# Reading a designed interface on an antibiotic acetyltransferase

The target is an antibiotic acetyltransferase from Paracoccus, and the sequence shown may be one domain of it. Enzymes of this kind inactivate antibiotics by attaching an acetyl group. The binder is a 76-residue miniprotein. Every structure and every verdict below is computed, not measured: a structure prediction model scored each interface, and whether any design really binds is unknown.

Target sequence: MTADFLEAALPHPMRFPDGSVNRGLVYLNQVIDHPNIEIGDFTYASSFEPPDDWAVRLAPYTCAGAPERLVIGRFCQIADRVRIITAPANHPMAGVSTYPFAIFDHARVGDYIDQISGLPDTVIGHDVWIGDGATILPGARIGSGVIIGADCACHRRIGAGRCRGA

Starting design sequence: SRRMTLIVEHDGRRYRVDIHEHDDDTWLLRITDEDGDETQAAVVIDDDGDAYATGAIKNPELRPVLKRVIAFILAQ

The two are predicted to dock like this:
């Protein structure tokens, strides 16, 4: 029997040899519905301890009220313990201090949002493999076909090359 | 979404390529050689309009076949 083509509209596309579903592997755009997160078809993540909320697991600082977005292309492979740190986690870099005084004062939260406004989106291209425990930092732009090694911290543009772990 | 079959001959070998247009920018492939061995791949068209194949690096003997398939897809 000839195998069918991949189906994008499946949360859990992988089966073990005995036919049972591997619930530790998910197509991310089937389980994440967040206004600031866009993920292409066939991009999957895996986890030995799958979370209830994949958006929080993957990108805990991405807030609907913030202007920046996280964009991940198609056919990416995201290993366990990967964190994508977006701009709301960032500290102000242009001032005298990086301490975020404004986040502790409700009347001044708008000032903090203004301070992090204009930061670039975090963009991951297509067919990117991100190794176990890697961290993607705010404003990273990772080209298609890139391999990011385990425990690597990536904070800048990486084109058709590779970012190896420690 | 369209399904197509392309026959590619390279270096005296014949390949049947079954193609499924998933969307405008994503094309799924099944490549069958003369021995009946199947390889799955995809052609991705990125935001700049450049096309490339997933898995081409892992199967170097299929690179010329995939190049022909990419040219066919771009002509559509």
């Amino acid at each position: 029997m000839t195998a069918d083509f991949l189906e994008a509209a499946l949360p859990h596309p992988m089966r073990f040899p005995d036919g049972s579903v591997n619930r530790g592997l998910v197509y991310l755009n089937q389980v994440i519905d967040h206004p600031n997160i866009e993920i292409g078809d066939f991009t999957y993540a895996s986890s030995f301890e799958p979370p209830d909320d994949w958006a929080v697991r993957l990108a805990p600082y991405t807030c609907a009220g913030a202007p920046e977005r996280l964009v991940i292309g198609r056919f990416c492979q995201i290993a366990d313990r990967v964190r994508i740190i977006t701009a709301p986690a960032n500290h102000p870099m242009a001032g005298v201090s990086t301490y975020p005084f404004a986040i502790f004062d409700h009347a001044r939260v708008g000032d903090y949002i203004d301070q992090i406004s204009g930061l670039p989106d975090t963009v991951i291209g297509h067919d990117v493999w991100i190794g176990d425990g890697a961290t993607i930092l705010p404003g990273a732009r990772i080209g298609s076909g890139v391999i990011i090694g385990a425990d690597c911290a990536c904070h800048r543009r990486i084109g058709a090359g590779r970012c190896r772990g420690a | 979404s369209r399904r197509m079959t392309l026959i590619v001959e390279h270096d005296g070998r014949r390949y049947r390529v079954d193609i499924h247009e998933h969307d405008d920018d994503t094309w799924l492939l099944r490549i069958t050689d003369e021995d009946g061995d199947e390889t799955q791949a995809a052609v991705v068209i990125d935001d700049d309009g450049d096309a490339y194949a997933t898995g081409a690096i892992k199967n170097p003997e299929l690179r010329p076949v995939l190049k022909r398939v990419i040219a066919f897809i771009l002509a559509q």

The starting design lays its strands against loops of the target. Binder L28 sits at the greasy center, against target F5, L6, F42 and F75, with A42 and V44 also on F75. R3, H20 and R30 cover F5 near the target's N-terminus, and R30 bonds to the backbone of A3. H22 bonds to D41, while D23 sits close to the same acid, like charge near like. At the other end, Y52 reaches H126, D127 and S144, and T54 touches F75 and D127.

Each step puts a few substitutions into the template, meaning the best design so far. A step that ranks higher becomes the new template.

## Step 1: positions 29, 44 and 46

Problem: Can larger aromatic side chains extend the surface? L29F is on strand 3, and V44F and D46W are on strand 4.

Solution: The trio is disfavored by the calculation, so the template stays. F44 keeps V44's contacts with F75 and H126 and adds R74. W46 turns a marginal touch into real packing on H126 and R162, while F29 grazes F5 just as L29 did. Elsewhere, R3 loses F5 and T26 loses F42. The likely lesson is that new aromatic contact at the edge doesn't repay contact lost elsewhere.

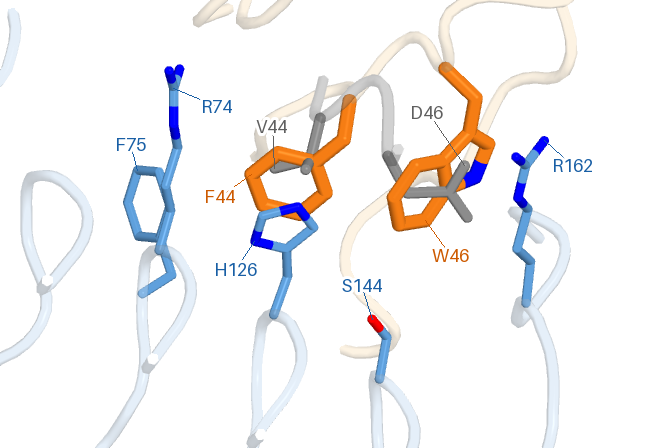
V44F and D46W beside target R74, F75, H126 and R162, with the old side chains gray, the new ones orange and the target's residues blue. These views use one predicted model apiece and draw its polar contacts as dashes; the discussion ignores those that don't recur across predictions.

## Step 2: positions 28, 29 and 42

Problem: Does the middle of the sheet accept charge and extra bulk? The substitutions are L28R and L29K on strand 3, with A42V on strand 4.

Solution: The modelled interface deteriorates badly, and the template is kept. The model no longer settles on a reliable placement, so there are no new contacts to read. In the template, L28 lies among F5, L6, F42 and F75, L29 only grazes F5, and A42 rests on F75. A charged arginine among those greasy residues is a plausible cause, though the three changes can't be separated.

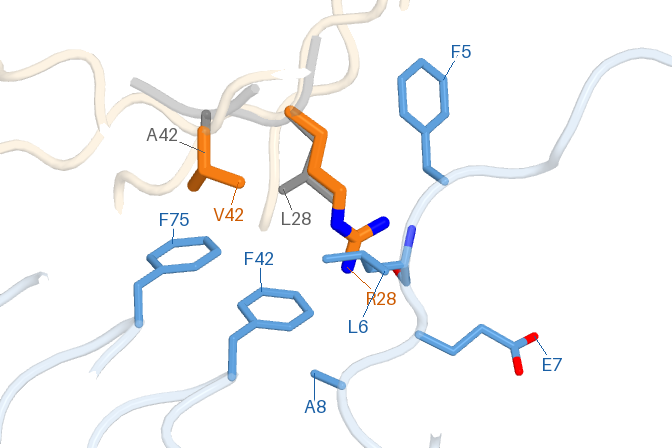
L28R and A42V laid onto the earlier design's pose, near target F5, L6, F42 and F75.

## Step 3: positions 3, 23 and 28

Problem: What if charge is rearranged across three strands, with R3S on strand 1, D23R on strand 2 and L28R on strand 3?

Solution: This set ranks far lower, and the template holds. Again the prediction gives no dependable pose. R3S gives up a long side chain that covers F5. D23R replaces an acid near D41 with a base, which looks sensible on charge alone. L28R again puts charge where the template has a greasy contact, which may outweigh any gain at position 23.

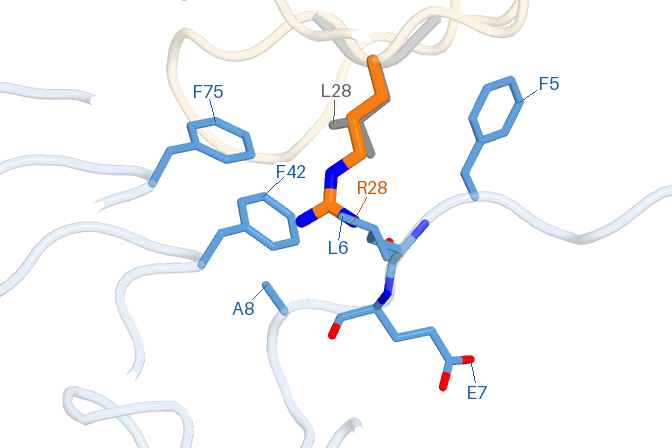
L28R laid onto the earlier design's pose, near target F5, L6, F42 and F75.

## Step 4: positions 25, 38 and 61

Problem: How does the design respond to D25G in a loop, E38V on strand 4 and E61D on the helix?

Solution: The calculation strongly disfavors the combination, which is not carried forward. No trustworthy pose emerges. Before the change, D25 bonds to R74 through its backbone, E38 only brushes T2, and E61 has no lasting contact with the target. Glycine makes a loop more flexible, which could loosen the hold on R74, but these modest contacts don't really account for so large a drop.

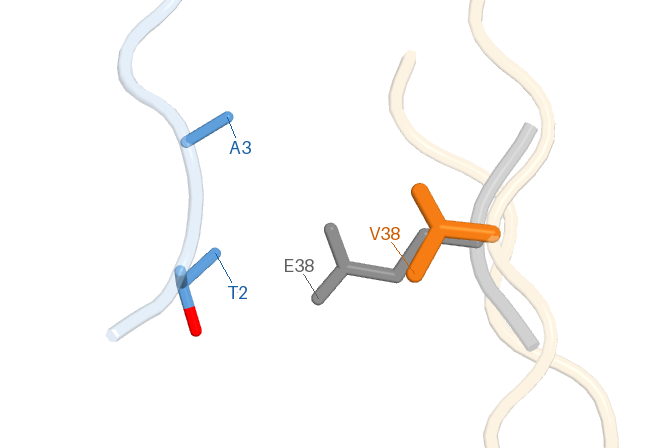
E38V laid onto the earlier design's pose, near target T2 and A3.

## Step 5: positions 19, 29 and 46

Problem: Are conservative swaps neutral? I19V is on strand 2, L29V on strand 3 and D46E on strand 4.

Solution: Far from it: the trio ranks much lower, and the template is unchanged. The placement becomes unreliable. I19 and L29 each make only slight contact with F5, and D46 is similarly marginal beside R74 and H126. All three substitutions preserve chemical character, so the contacts offer no explanation.

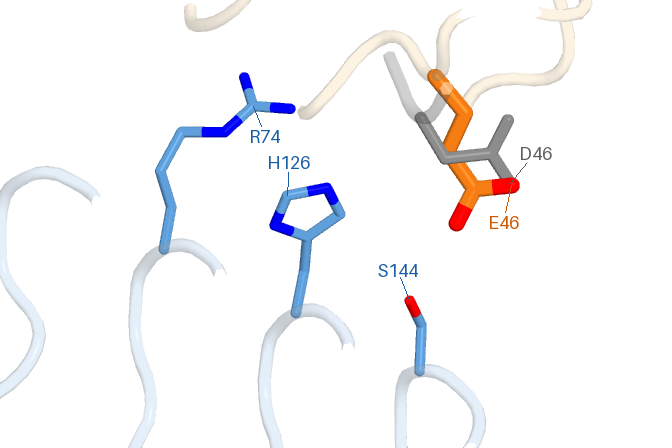
D46E laid onto the earlier design's pose, near target R74, H126 and S144.

## Step 6: positions 3, 46 and 52

Problem: Can greasier side chains serve at both ends of the interface? The substitutions are R3W on strand 1, D46A on strand 4 and Y52L on strand 5.

Solution: The modelled interface gets far worse, and the template remains. The model can't place the variant with confidence. Y52 had bonded to the backbone of H126 and rested on D127 and S144, R3 had covered F5, and D46 had made only slight contact. Leucine can't form the tyrosine's hydrogen bond, a possible part of the loss, but the step doesn't isolate it.

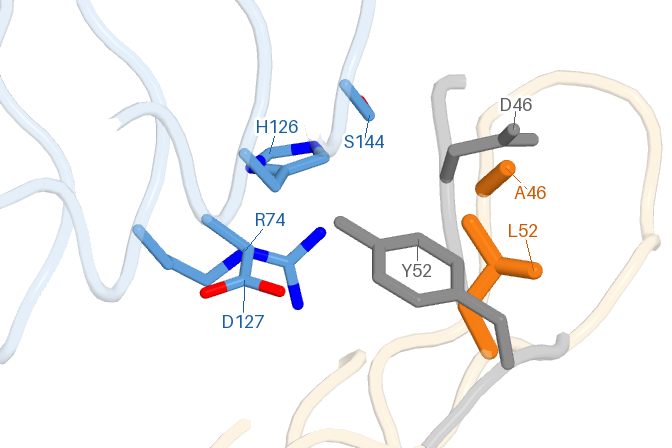
Y52L and D46A laid onto the earlier design's pose, near target H126, D127 and S144.

## Step 7: positions 18, 25 and 38

Problem: What follows when three acids are replaced at once, by D18L on strand 2, D25W in a loop and E38H on strand 4?

Solution: The result ranks far lower and is set aside. No firm pose is available to compare. D18 and E38 make only glancing contact, with F5 and T2 respectively, while D25 holds R74 through its backbone. Removing three negative charges may matter near a basic residue such as R74, but that is a guess the contacts can't settle.

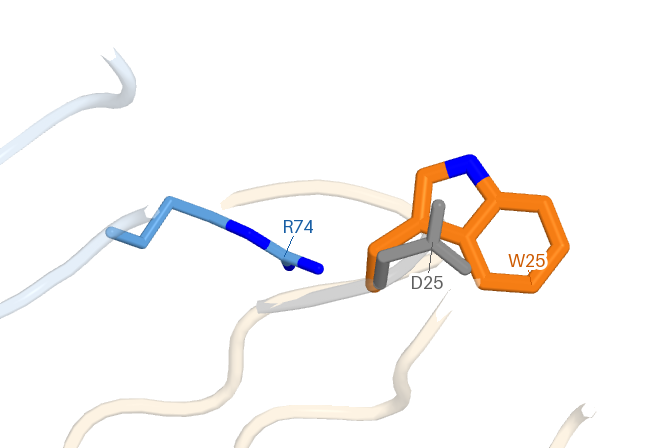
D25W beside target R74.

## Step 8: positions 29, 30 and 42

Problem: Can the greasy and charged positions trade roles? L29I and R30L are on strand 3, and A42R is on strand 4.

Solution: The calculation strongly disfavors the trade, leaving the template in place. The new pose is too uncertain to interpret. R30 had covered T2 and F5 and bonded to the backbone of A3, and leucine can't make that bond. A42 had rested on F75, where arginine brings both bulk and charge. Either change could contribute; L29I is the mildest of the three.

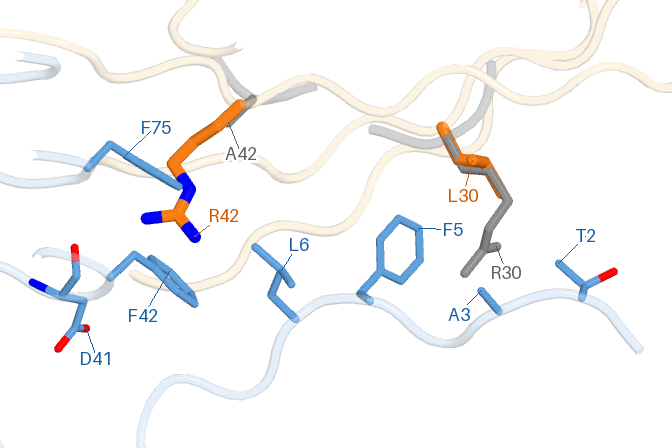
R30L and A42R laid onto the earlier design's pose, near target T2, A3, F5 and F75.

## Step 9: positions 47, 54 and 71

Problem: What do D47E in a loop, T54V on strand 5 and A71E on the helix do together?

Solution: The trio is strongly favored by the calculation and becomes the new template. E47 gains a hydrogen bond to H126, where D47 had no lasting contact. V54 keeps T54's packing on F75 and D127, and a greasier side chain plausibly suits the face of F75. E71, like A71, has no steady contact with the target. Credit belongs to the group, since no variant separates its members.

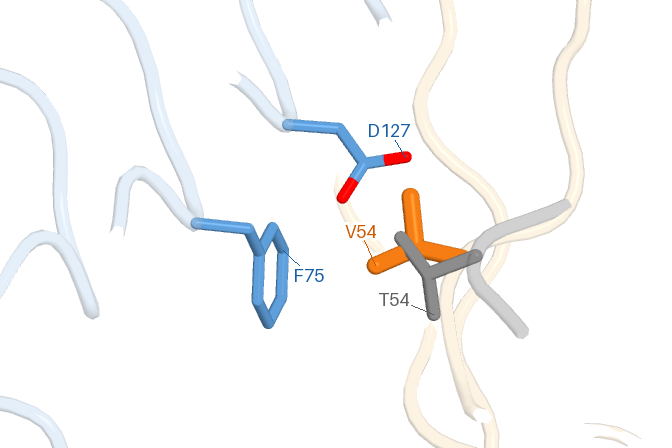
T54V beside target F75 and D127.

## Step 10: positions 20, 47 and 52

Problem: Can the new template be pushed further with H20K on strand 2, E47W in the loop and Y52I on strand 5?

Solution: Yes, this set ranks higher, and it becomes the template. K20 still covers F5 and adds a salt bridge with E7, a natural match of opposite charges. W47 trades the hydrogen bond to H126 for broad packing on V71, G73, G125 and H126. I52 packs on H126, where Y52 had no steady contact in this template. D23 also gains a salt bridge with R74, although D25 and I45 lose their backbone bonds to it and T26 leaves F42.

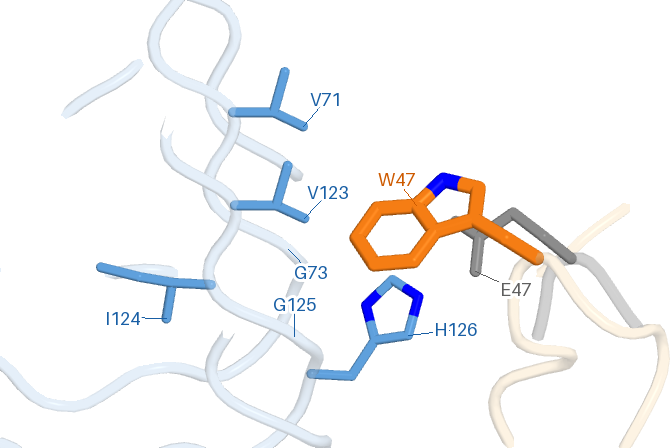
E47W beside target V71, G73, G125 and H126.

## Step 11: positions 20, 23 and 42

Problem: Do K20T and D23R on strand 2, with A42G on strand 4, suit the updated template?

Solution: They rank far lower, so the template stands. T20 loses both F5 and the salt bridge with E7, touching D4 instead. R23 now pairs with D41, but the template's pairing between D23 and R74 is gone, and D25 takes up R74 in its place. G42 has no side chain to rest on F75. Losing contact at several points is the likeliest reading, with no single culprit.

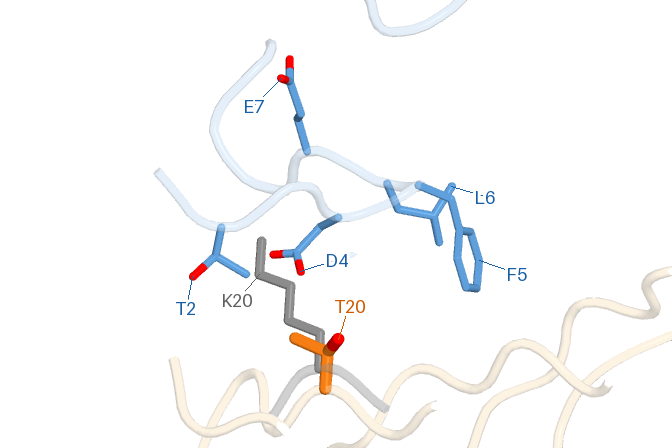
K20T beside target D4, F5 and E7.

## Step 12: positions 27, 29 and 30

Problem: How much of strand 3 is needed? The test is W27F, L29V and R30A.

Solution: The calculation is indifferent: the set ranks about level, and the template is retained. W27 has no steady contact before or after its change, and V29 grazes F5 much as L29 did. R30 had bonded to T2 and to the backbone of A3 while covering T2 and F5; A30 merely rests on A3. K20 shifts from F5 toward A3 and gains a salt bridge with D4, which may offset some of the loss.

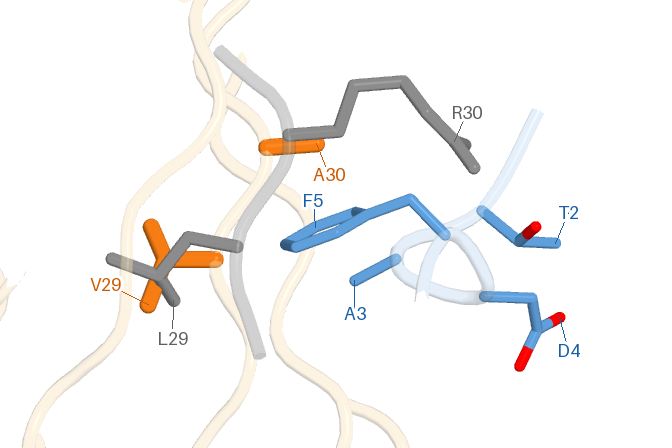
R30A and L29V beside target T2, A3, D4 and F5.

## Step 13: positions 25, 28 and 52

Problem: Does the exact shape of a side chain matter? D25P is in a loop, L28I on strand 3 and I52V on strand 5.

Solution: The modelled interface deteriorates sharply, and the template stays. The whole pose shifts, so not every contact change is local. I28 keeps L6 but loses F5, F42 and F75. V52 leaves H126 for D127 and S144, P25 rests on R74, and H22 loses its bond to D41. Isoleucine is as greasy as leucine, so shape may matter at position 28, though proline's rigidity could also have moved the binder.

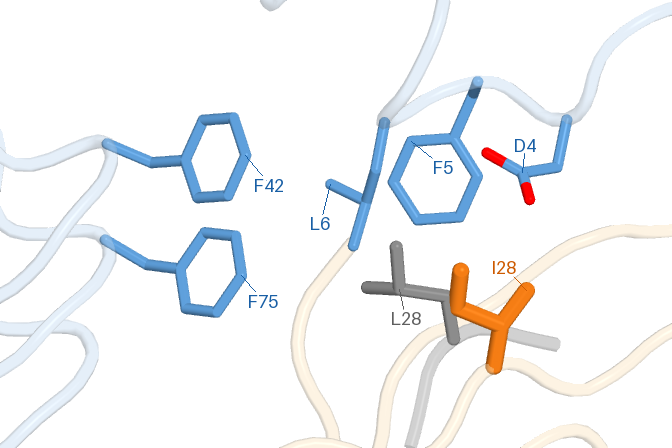
L28I beside target D4, F5, L6, F42 and F75.

## Step 14: positions 23, 30 and 52

Problem: What do D23Y on strand 2, R30K on strand 3 and I52N on strand 5 change?

Solution: Together they rank lower, and the template is kept. Y23 loses the salt bridge with R74, although D25 picks one up. K30 still covers F5 and bonds to the backbone of A3, but it gives up T2. N52 has no steady contact, and V44 also leaves H126. Swapping a greasy side chain for a polar one at 52 probably weakens the H126 end.

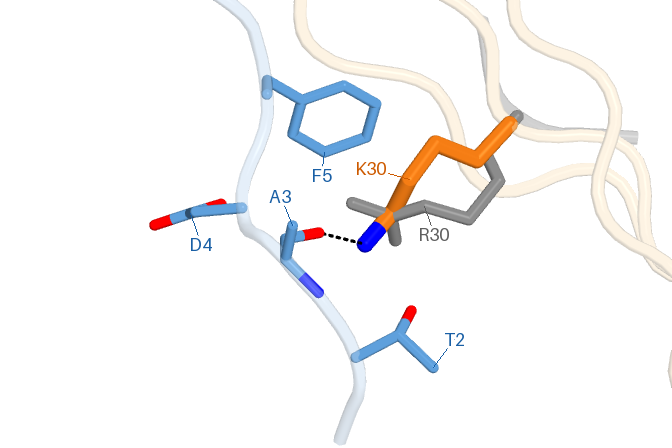
R30K beside target T2, A3 and F5.

## Step 15: positions 18, 22 and 53

Problem: Can D18Q and H22L on strand 2, with A53D on strand 5, improve the fit?

Solution: The calculation strongly disfavors them, and the template remains. L22 keeps F42 but loses the hydrogen bond and packing at D41. Q18 still only grazes F5, and D53 is as marginal beside D127 as A53 was. W47 gains I124, while I52 swaps H126 for S144. Leucine can't hydrogen-bond to D41, which probably hurts, but D53 also brings a like charge near D127.

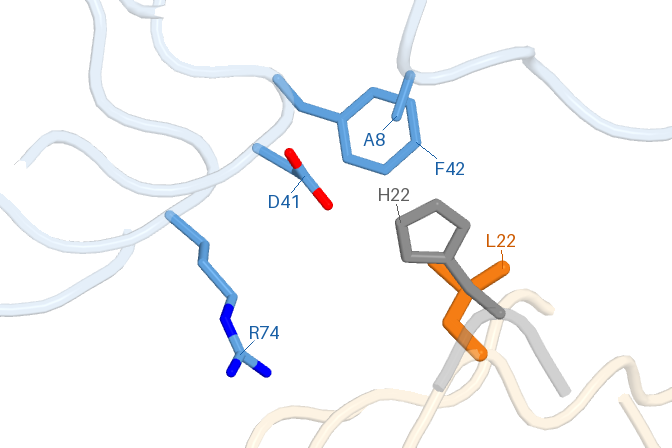
H22L beside target D41 and F42.

## Step 16: positions 20, 28 and 30

Problem: Can aromatic bulk on either side make up for a smaller center? The substitutions are K20F on strand 2, with L28A and R30W on strand 3.

Solution: This arrangement ranks far lower and is not adopted. A28 still touches F5 and L6 but no longer reaches F42 or F75, as expected from its smaller size. F20 covers T2, A3 and D4, losing F5 and the salt bridge with E7. W30 retains most of R30's contacts, but not its bond to T2. H22 moves its hydrogen bond from D41 to D4, and I52 loses H126.

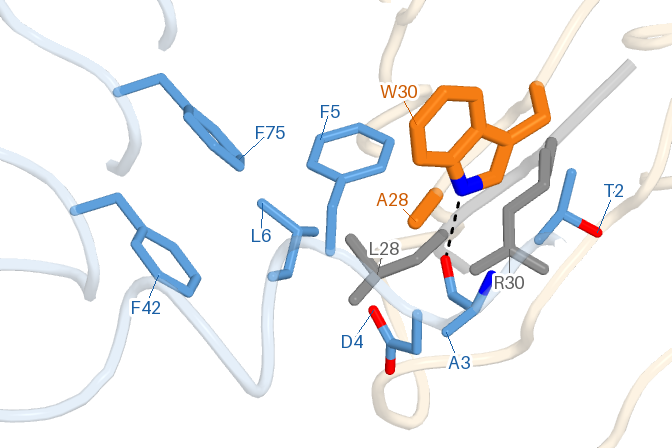
R30W and L28A beside target T2, F5, L6, F42 and F75.

## Step 17: positions 18, 28 and 30

Problem: How does the template take D18E on strand 2, with L28S and R30E on strand 3?

Solution: The modelled interface deteriorates severely, so the template is unchanged. No reliable pose remains. D18 had only a slight contact with F5, while L28 and R30 together covered T2, F5, L6, F42 and F75. Serine is small and polar where the template has a greasy leucine, a reasonable suspect, but R30E also reverses a charge.

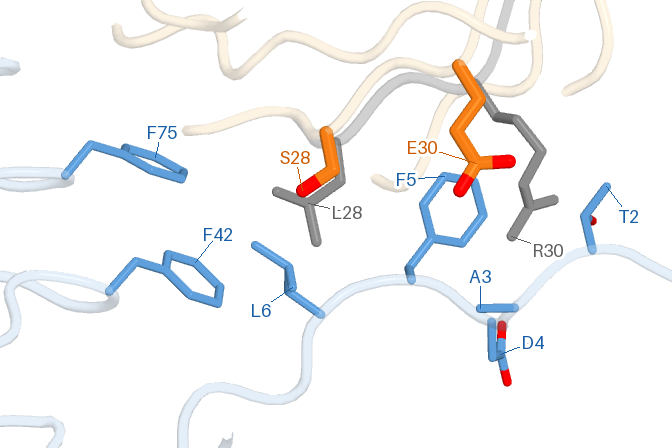
L28S and R30E laid onto the earlier design's pose, near target T2, F5, L6, F42 and F75.

## The final design

The best design is the one from step 10. It carries H20K, D47W, Y52I, T54V and A71E relative to the start, and it ranks far higher than the start.

Final design sequence: SRRMTLIVEHDGRRYRVDIKEHDDDTWLLRITDEDGDETQAAVVIDWDGDAIAVGAIKNPELRPVLKRVIEFILAQ

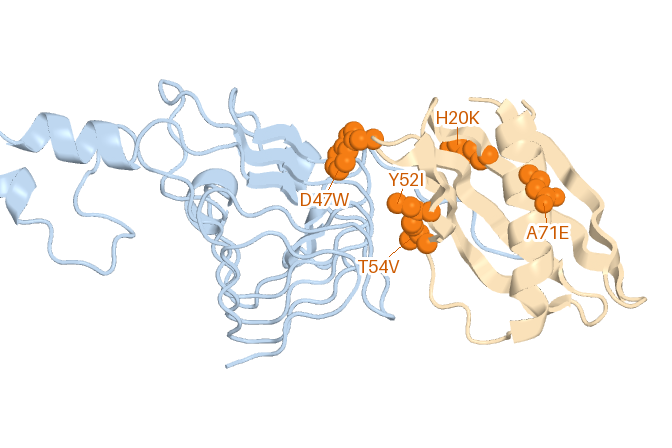
The whole final complex, with the target pale blue, the binder pale orange and the side chains that differ from the start shown as orange spheres.

## What this target wants from a binder

The predictions favor a greasy center. Leucine at binder position 28, facing target F5, L6, F42 and F75, is the clearest case: arginine, alanine, serine and even isoleucine all appear only in sets that rank far lower. Each came with other changes, so the evidence is consistent but not isolated. Alanine at 42, against F75, shows the same pattern with glycine, valine and arginine.

Around that center, the predictions favor matched charge and hydrogen bonding. Lysine at 20 can cover F5 and pair with E7, histidine at 22 can bond to D41, and aspartate at 23 can pair with R74 despite its awkward closeness to D41. R30 makes many contacts, yet alanine there is tolerated in one set, so it looks helpful rather than essential.

At the far end, the favored design has tryptophan at 47 across V71, G73, G125 and H126, isoleucine at 52 on H126, and valine at 54 on F75 and D127. These arrived in groups, so their separate shares are unknown.

What to avoid, on these predictions, is charge or lost bulk at 28, changes at 42, and edge contacts bought at the center's expense. Light contact is no guarantee of tolerance either: several sets confined largely to marginal positions also fell far, for reasons the contacts don't show.